Tuning a minibinder against a Sulfobacillus diphosphokinase

The target is 2-amino-4-hydroxy-6-hydroxymethyldihydropteridine diphosphokinase, a folate pathway enzyme from Sulfobacillus. Its site combines one face of a helix with a stretch near the C-terminus.

Target sequence: MPKVYIGFGGNLGNPLGCFALGLEWLQGAGRVTGCSGIYRTAPQGGPSQPDYLNAVLCLDTLWDWQRLLGQMQAAEAACGRERGERFGPRTLDLDILLWGEERIDEPQLQVPHPRLAQRRFVLEPLAEIDPQLTIPGVGHIQGLLAAVANQPVTRLMNWICGGSIR

Starting minibinder, 77 residues: QDKQTLRELYFAQAEYLLDVLERMAKKDPGIRPDVKELQKMKKRGEEEPDAPGAEIRAKEFYLLARSVVRRVLRKIQ

The predicted pose of the binder on its target:
């Protein structure tokens, strides 16, 4: 059963509420095995807008990636995703970052995510979940973190991702 | 850096869920009684953050909010 790492992002409206909705939505797709804390970054370029929040969720799933991607798109839509300016604020962005040891190169999905190694706001939460992670075809996460150490990012708070409900 | 109590973590996440549920209740009248109960739990948690049992009440607020969200999502999944 592959470990799937899903990136959460957003900076419009109530991004933490949308993270929580996305978490509940994705628990139907499998077992949540871990998550990072919530991280904050300043937006780069574009119009003035609030800081971005980012987190990562780890999920064990029997679903294929096509089904999971569709579920993630439904969760984004449920948060009232708004398409304004090309660089404008986001309510909820969900990305498949890793799919076990697989490399996926399809028009709708590239895994490992193609910009992952250049983004401290992705690598920090990934390393929080698995500090010894080796990313297929890319490298060991501690080395990748060293290469982006100059990017500012702040860990704001813990994220509760466990706990059973009926 | 900042050490958050479990009460603070539960309460903050319950508040974020309640905000989502308040928007959903505009289109789903069936959850409006649950939203009203959650709003009362929020108000009590704000008024009594240091009272005995505050952590337990924050957890109950969070778990109820999650269960309401899950019920709504199961209808549309």

Initially, binder helix 1 lies across target L16, G17, A20, L21 and I160, while helix 3 meets target E24 and W25. Every structure and binding outcome here comes from computation, not experiment. Each variant modifies the working design, the best so far, and residues are the binder's unless marked as the target's.

What L17Y with R70S produces is weaker predicted binding. L17 rested against target A20, and R70 formed a salt bridge with target E24. The variant cannot be placed reliably, so crowding by tyrosine and loss of the charge pair are only possible explanations.

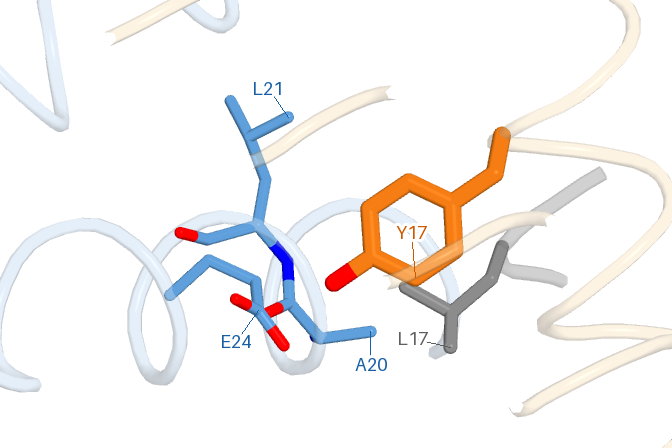
L17Y near target A20, L21 and E24, with the old side chain gray, the new one orange and target residues blue. Each close-up shows one of several predicted models, with close polar atoms joined by dashes; the text counts only contacts that most of the models share.

Once Q13N and Y16E are introduced, the modelled interaction weakens. Q13 touched target I160, while Y16 covered target L16 and G17 and hydrogen-bonded through its backbone to target N14. No dependable pose emerges to show whether the shorter amide or the new charge is responsible.

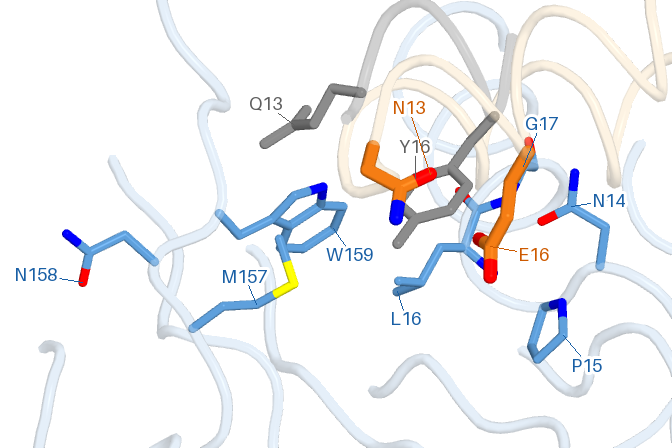
Y16E and Q13N, laid onto the earlier pose, near target N14, L16, G17 and N158.

The predicted consequence of R66K with R74S is preserved binding. Lysine keeps the salt bridge to target E24 but drops a hydrogen bond to target Q27, which therefore looks dispensable. Position 74 makes no lasting contact either way. Neither replacement is kept.

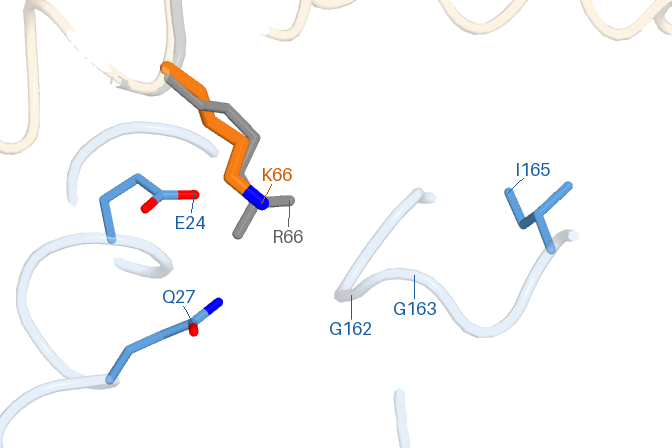
R66K beside target E24 and Q27.

Following L73M and R74A, the target is expected to be bound about as well as before. Leucine lay against target E24 and W25, methionine retains only the latter, and position 74 stays uninvolved. Either hydrophobic side chain apparently serves at 73, and the working design stands.

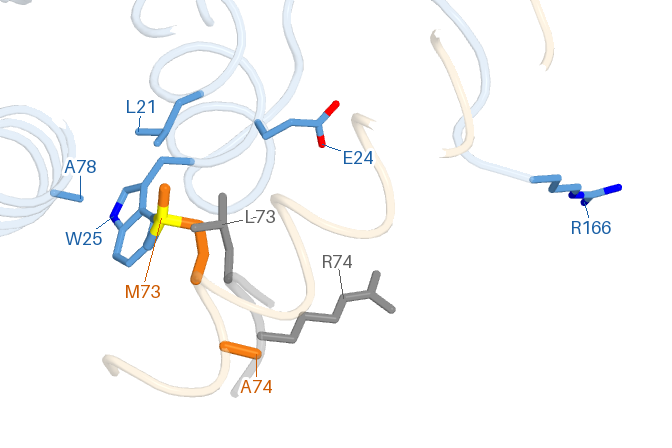
L73M and R74A with target L21, E24 and W25.

Y16G with R66H produces far tighter predicted binding, and both enter the working design. Glycine only grazes target N14 and G17, giving up the tyrosine's packing. Histidine trades the salt bridge with target E24 for a hydrogen bond and reaches target A20. L17 gains contact with target L21, and V20 with target C18, suggesting that helix 1 settles more snugly.

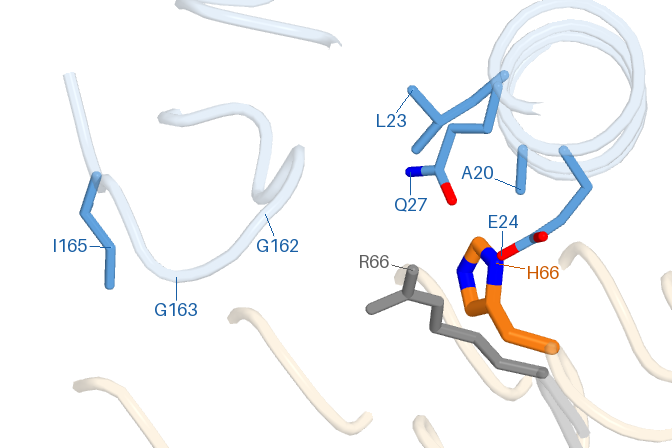
R66H among target A20, E24 and Q27.

Once G16Y alone restores the tyrosine, the modelled interaction weakens sharply. Glycine's light touch on target N14 and G17 gives way to an uncertain pose. This isolates position 16: glycine stays, probably valuable for the room it leaves between the helices.

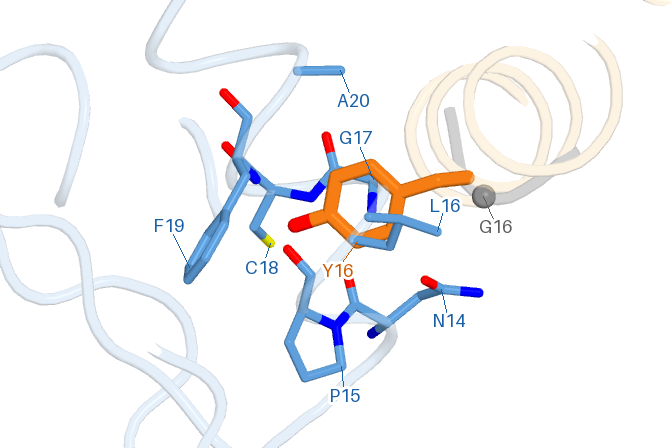
G16Y, laid onto the earlier pose, near target N14, L16 and G17.

The computed consequence of L9E with R70E is strengthened binding, and both are carried forward. E9 keeps leucine's contacts with target M157 and N158, loses target I160 and I165, and adds a hydrogen bond to the target's N158 backbone. E70 replaces a salt bridge with a like charge beside target E24, so E9 plausibly supplies the gain, though the pairing leaves that unproven.

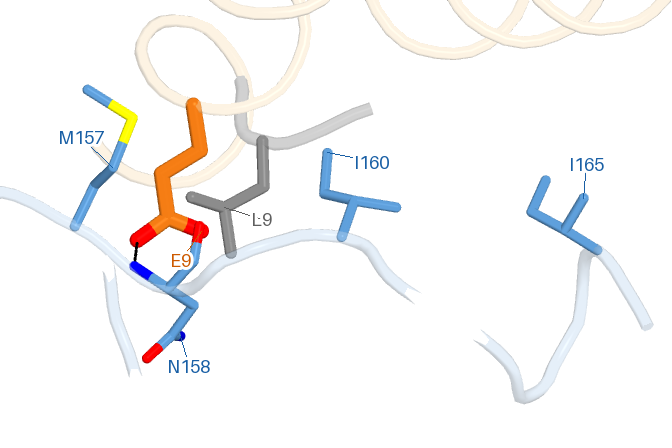
L9E beside target M157, N158 and I160.

Following E9L and R23Q, the target is predicted to be bound far worse than by the working design. No trustworthy pose results. Leucine cannot supply E9's hydrogen bond to target N158, while R23 had no stable contact. That points toward position 9, but leucine was tolerated earlier, so the size of the drop is unexplained.

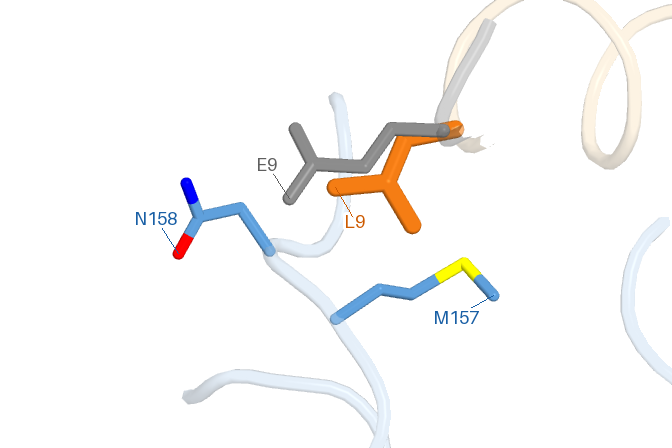
E9L, laid onto the earlier pose, near target M157 and N158.

What E9K with L63G produces is much weaker predicted binding. Lysine reverses the charge beside target M157 and N158. L63 only brushed target I165, but glycine could destabilize helix 3. With the binder's placement uncertain, either could be responsible.

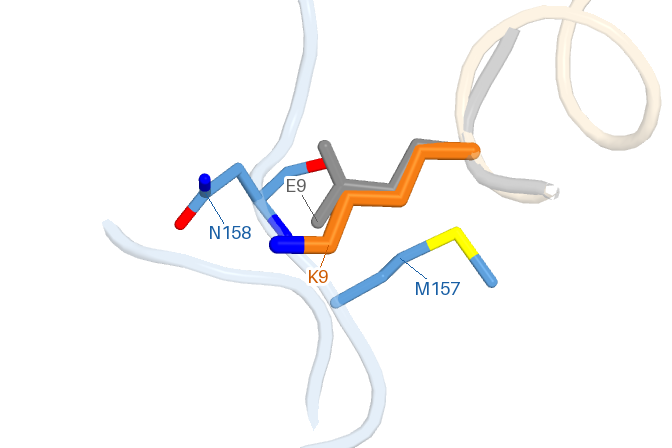
E9K, laid onto the earlier pose, near target M157 and N158.

Once H66R and E70R are introduced, the modelled interaction strengthens, and both arginines return to the working design. Where target E24 had a hydrogen bond from histidine and a like charge nearby, it now has salt bridges. R66 also bonds to the backbone of target G162. Charge complementarity is the likely benefit.

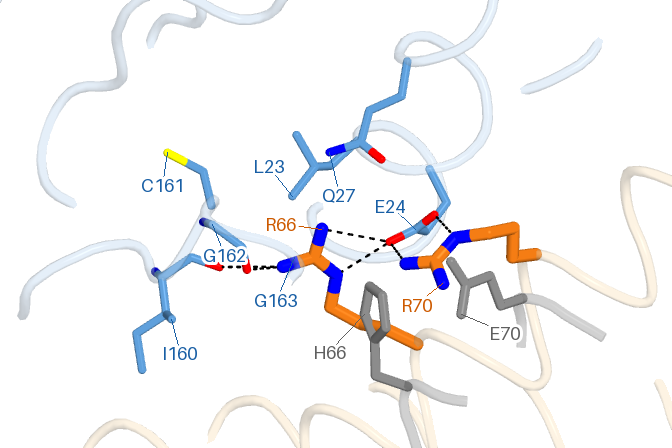
H66R and E70R around target E24 and G162.

The predicted consequence of Q13I with R70N is greatly weakened binding. Q13 nestled against target M157, W159 and I160 and hydrogen-bonded to the target backbone at N158 and I160. Isoleucine's side chain cannot make those bonds, nor can asparagine form R70's salt bridge to target E24. Both losses may matter, but the pose is too uncertain to say.

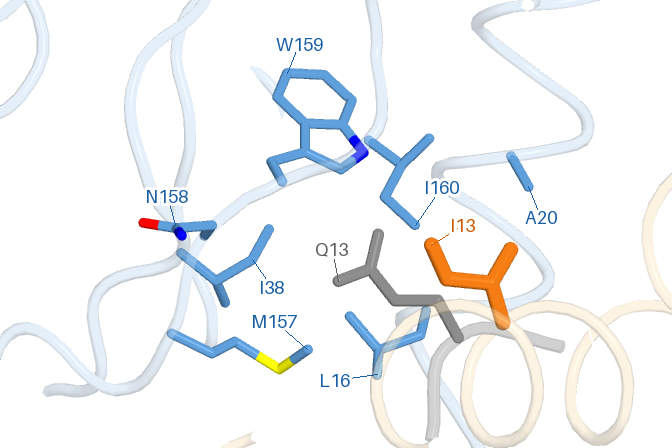
Q13I among target M157, N158, W159 and I160.

Following Y62V and R66N, the target is expected to be bound far less well. Y62 leaned on target I160 and bonded to its backbone, while R66 paired with target E24. The shorter side chains may reach neither partner, although no reliable pose confirms this.

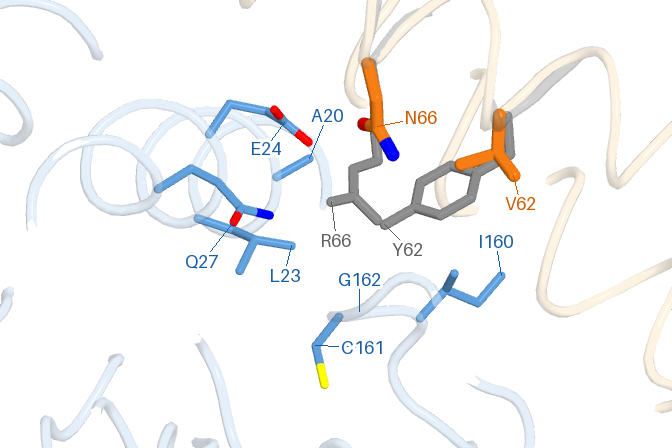
R66N and Y62V near target E24, I160 and G162.

Q4R with R66Q produces weaker predicted binding. The binder shifts, and position 4, previously unengaged, meets target L156 and M157. Q66 hydrogen-bonds to target E24 but lacks arginine's salt bridge and its bond to target G162, losses that may outweigh the new packing.

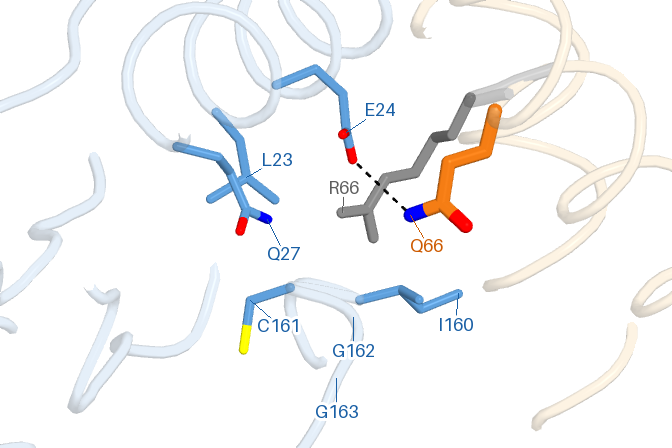
R66Q beside target E24 and G162.

Once K27R and Y62F are introduced, the modelled interaction persists essentially unaltered, and neither is kept. Position 27 has no steady partner before or after. Phenylalanine still rests on target I160 without tyrosine's hydrogen bond, suggesting that the hydroxyl is expendable.

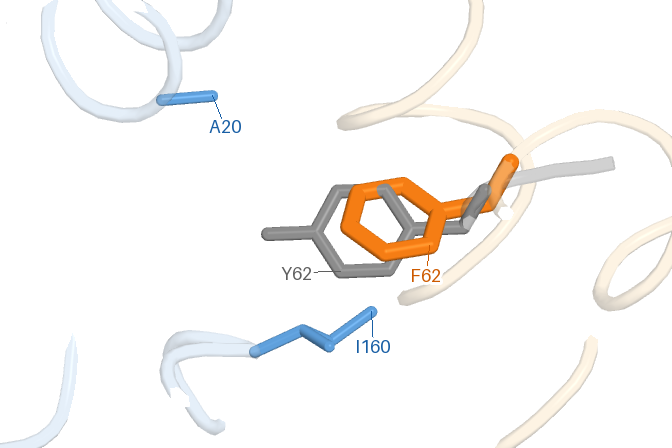
Y62F with target A20 and I160.

The computed consequence of E9F with Q77R is much weaker binding. Phenylalanine contacts target L16, M157, W159 and I160 but forfeits glutamate's hydrogen bonds to target N158. The pose shifts, and Q13 loses its bond to that residue too. R77 merely skims target Q71, to which Q77 was hydrogen-bonded. Added hydrophobic contact apparently fails to repay these polar losses.

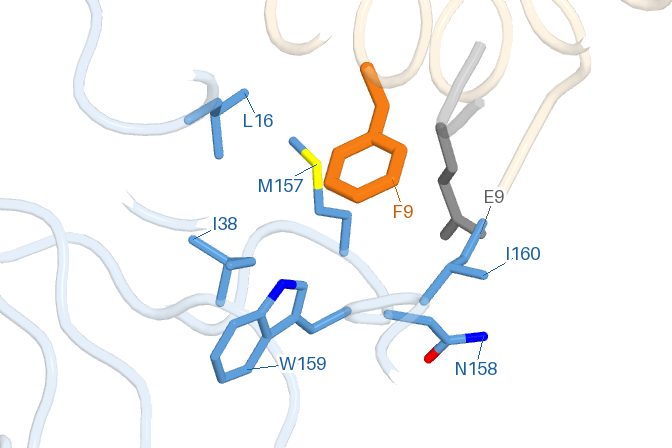
E9F among target L16, M157, N158 and I160.

Following V20W, the target is predicted to be bound better than by the working design, and the replacement is kept. Valine touched target G17, whereas tryptophan reaches target L21 and W25, a hydrophobic patch that plausibly suits its broad ring. The binder shifts, and E9 leaves target N158 and bonds to the backbone of target I160.

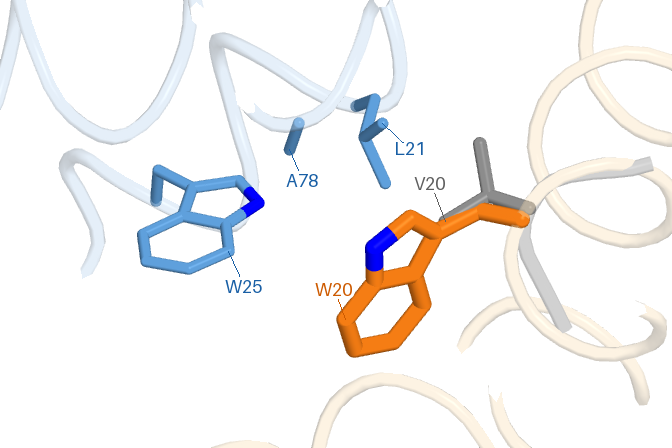
V20W, with the old binder laid onto the new pose, near target L21, W25 and A78.

This last variant is the best overall. It differs from the start by L9E, Y16G and V20W, and is predicted to bind far better, with a confidently modelled interface.

Final sequence: QDKQTLREEYFAQAEGLLDWLERMAKKDPGIRPDVKELQKMKKRGEEEPDAPGAEIRAKEFYLLARSVVRRVLRKIQ

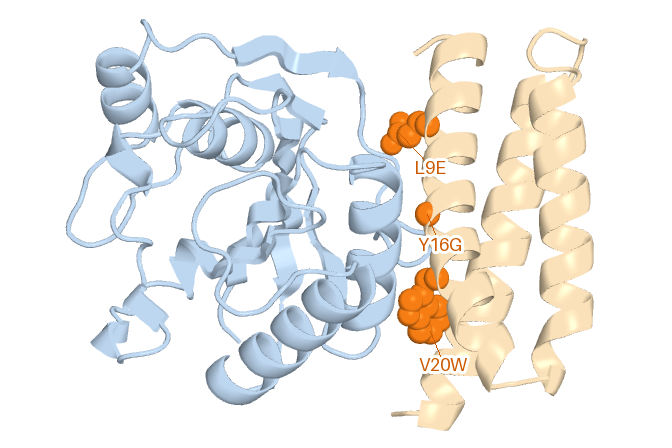
The final complex, with the target pale blue, the binder pale orange and side chains that differ from the start as orange spheres.

Against this target, the predictions favor a helix 1 with glutamate at 9 and glutamine at 13, able to hydrogen-bond to the backbone around target I160. Further along, they favor glycine at 16, leucine at 17 against target A20 and L21, and tryptophan at 20 against target L21 and W25. The evidence is cleanest at 16 and 20, which were each changed alone.

On helix 3, the predictions favor long, positive side chains at 66 and 70 around target E24, and leucine or methionine at 73 against target W25. The clearest thing to avoid is tyrosine's bulk at 16. Paired replacements also argue, less directly, against hydrophobic or positive residues at 9, replacing Q13, enlarging L17, and neutral side chains at 66 or 70.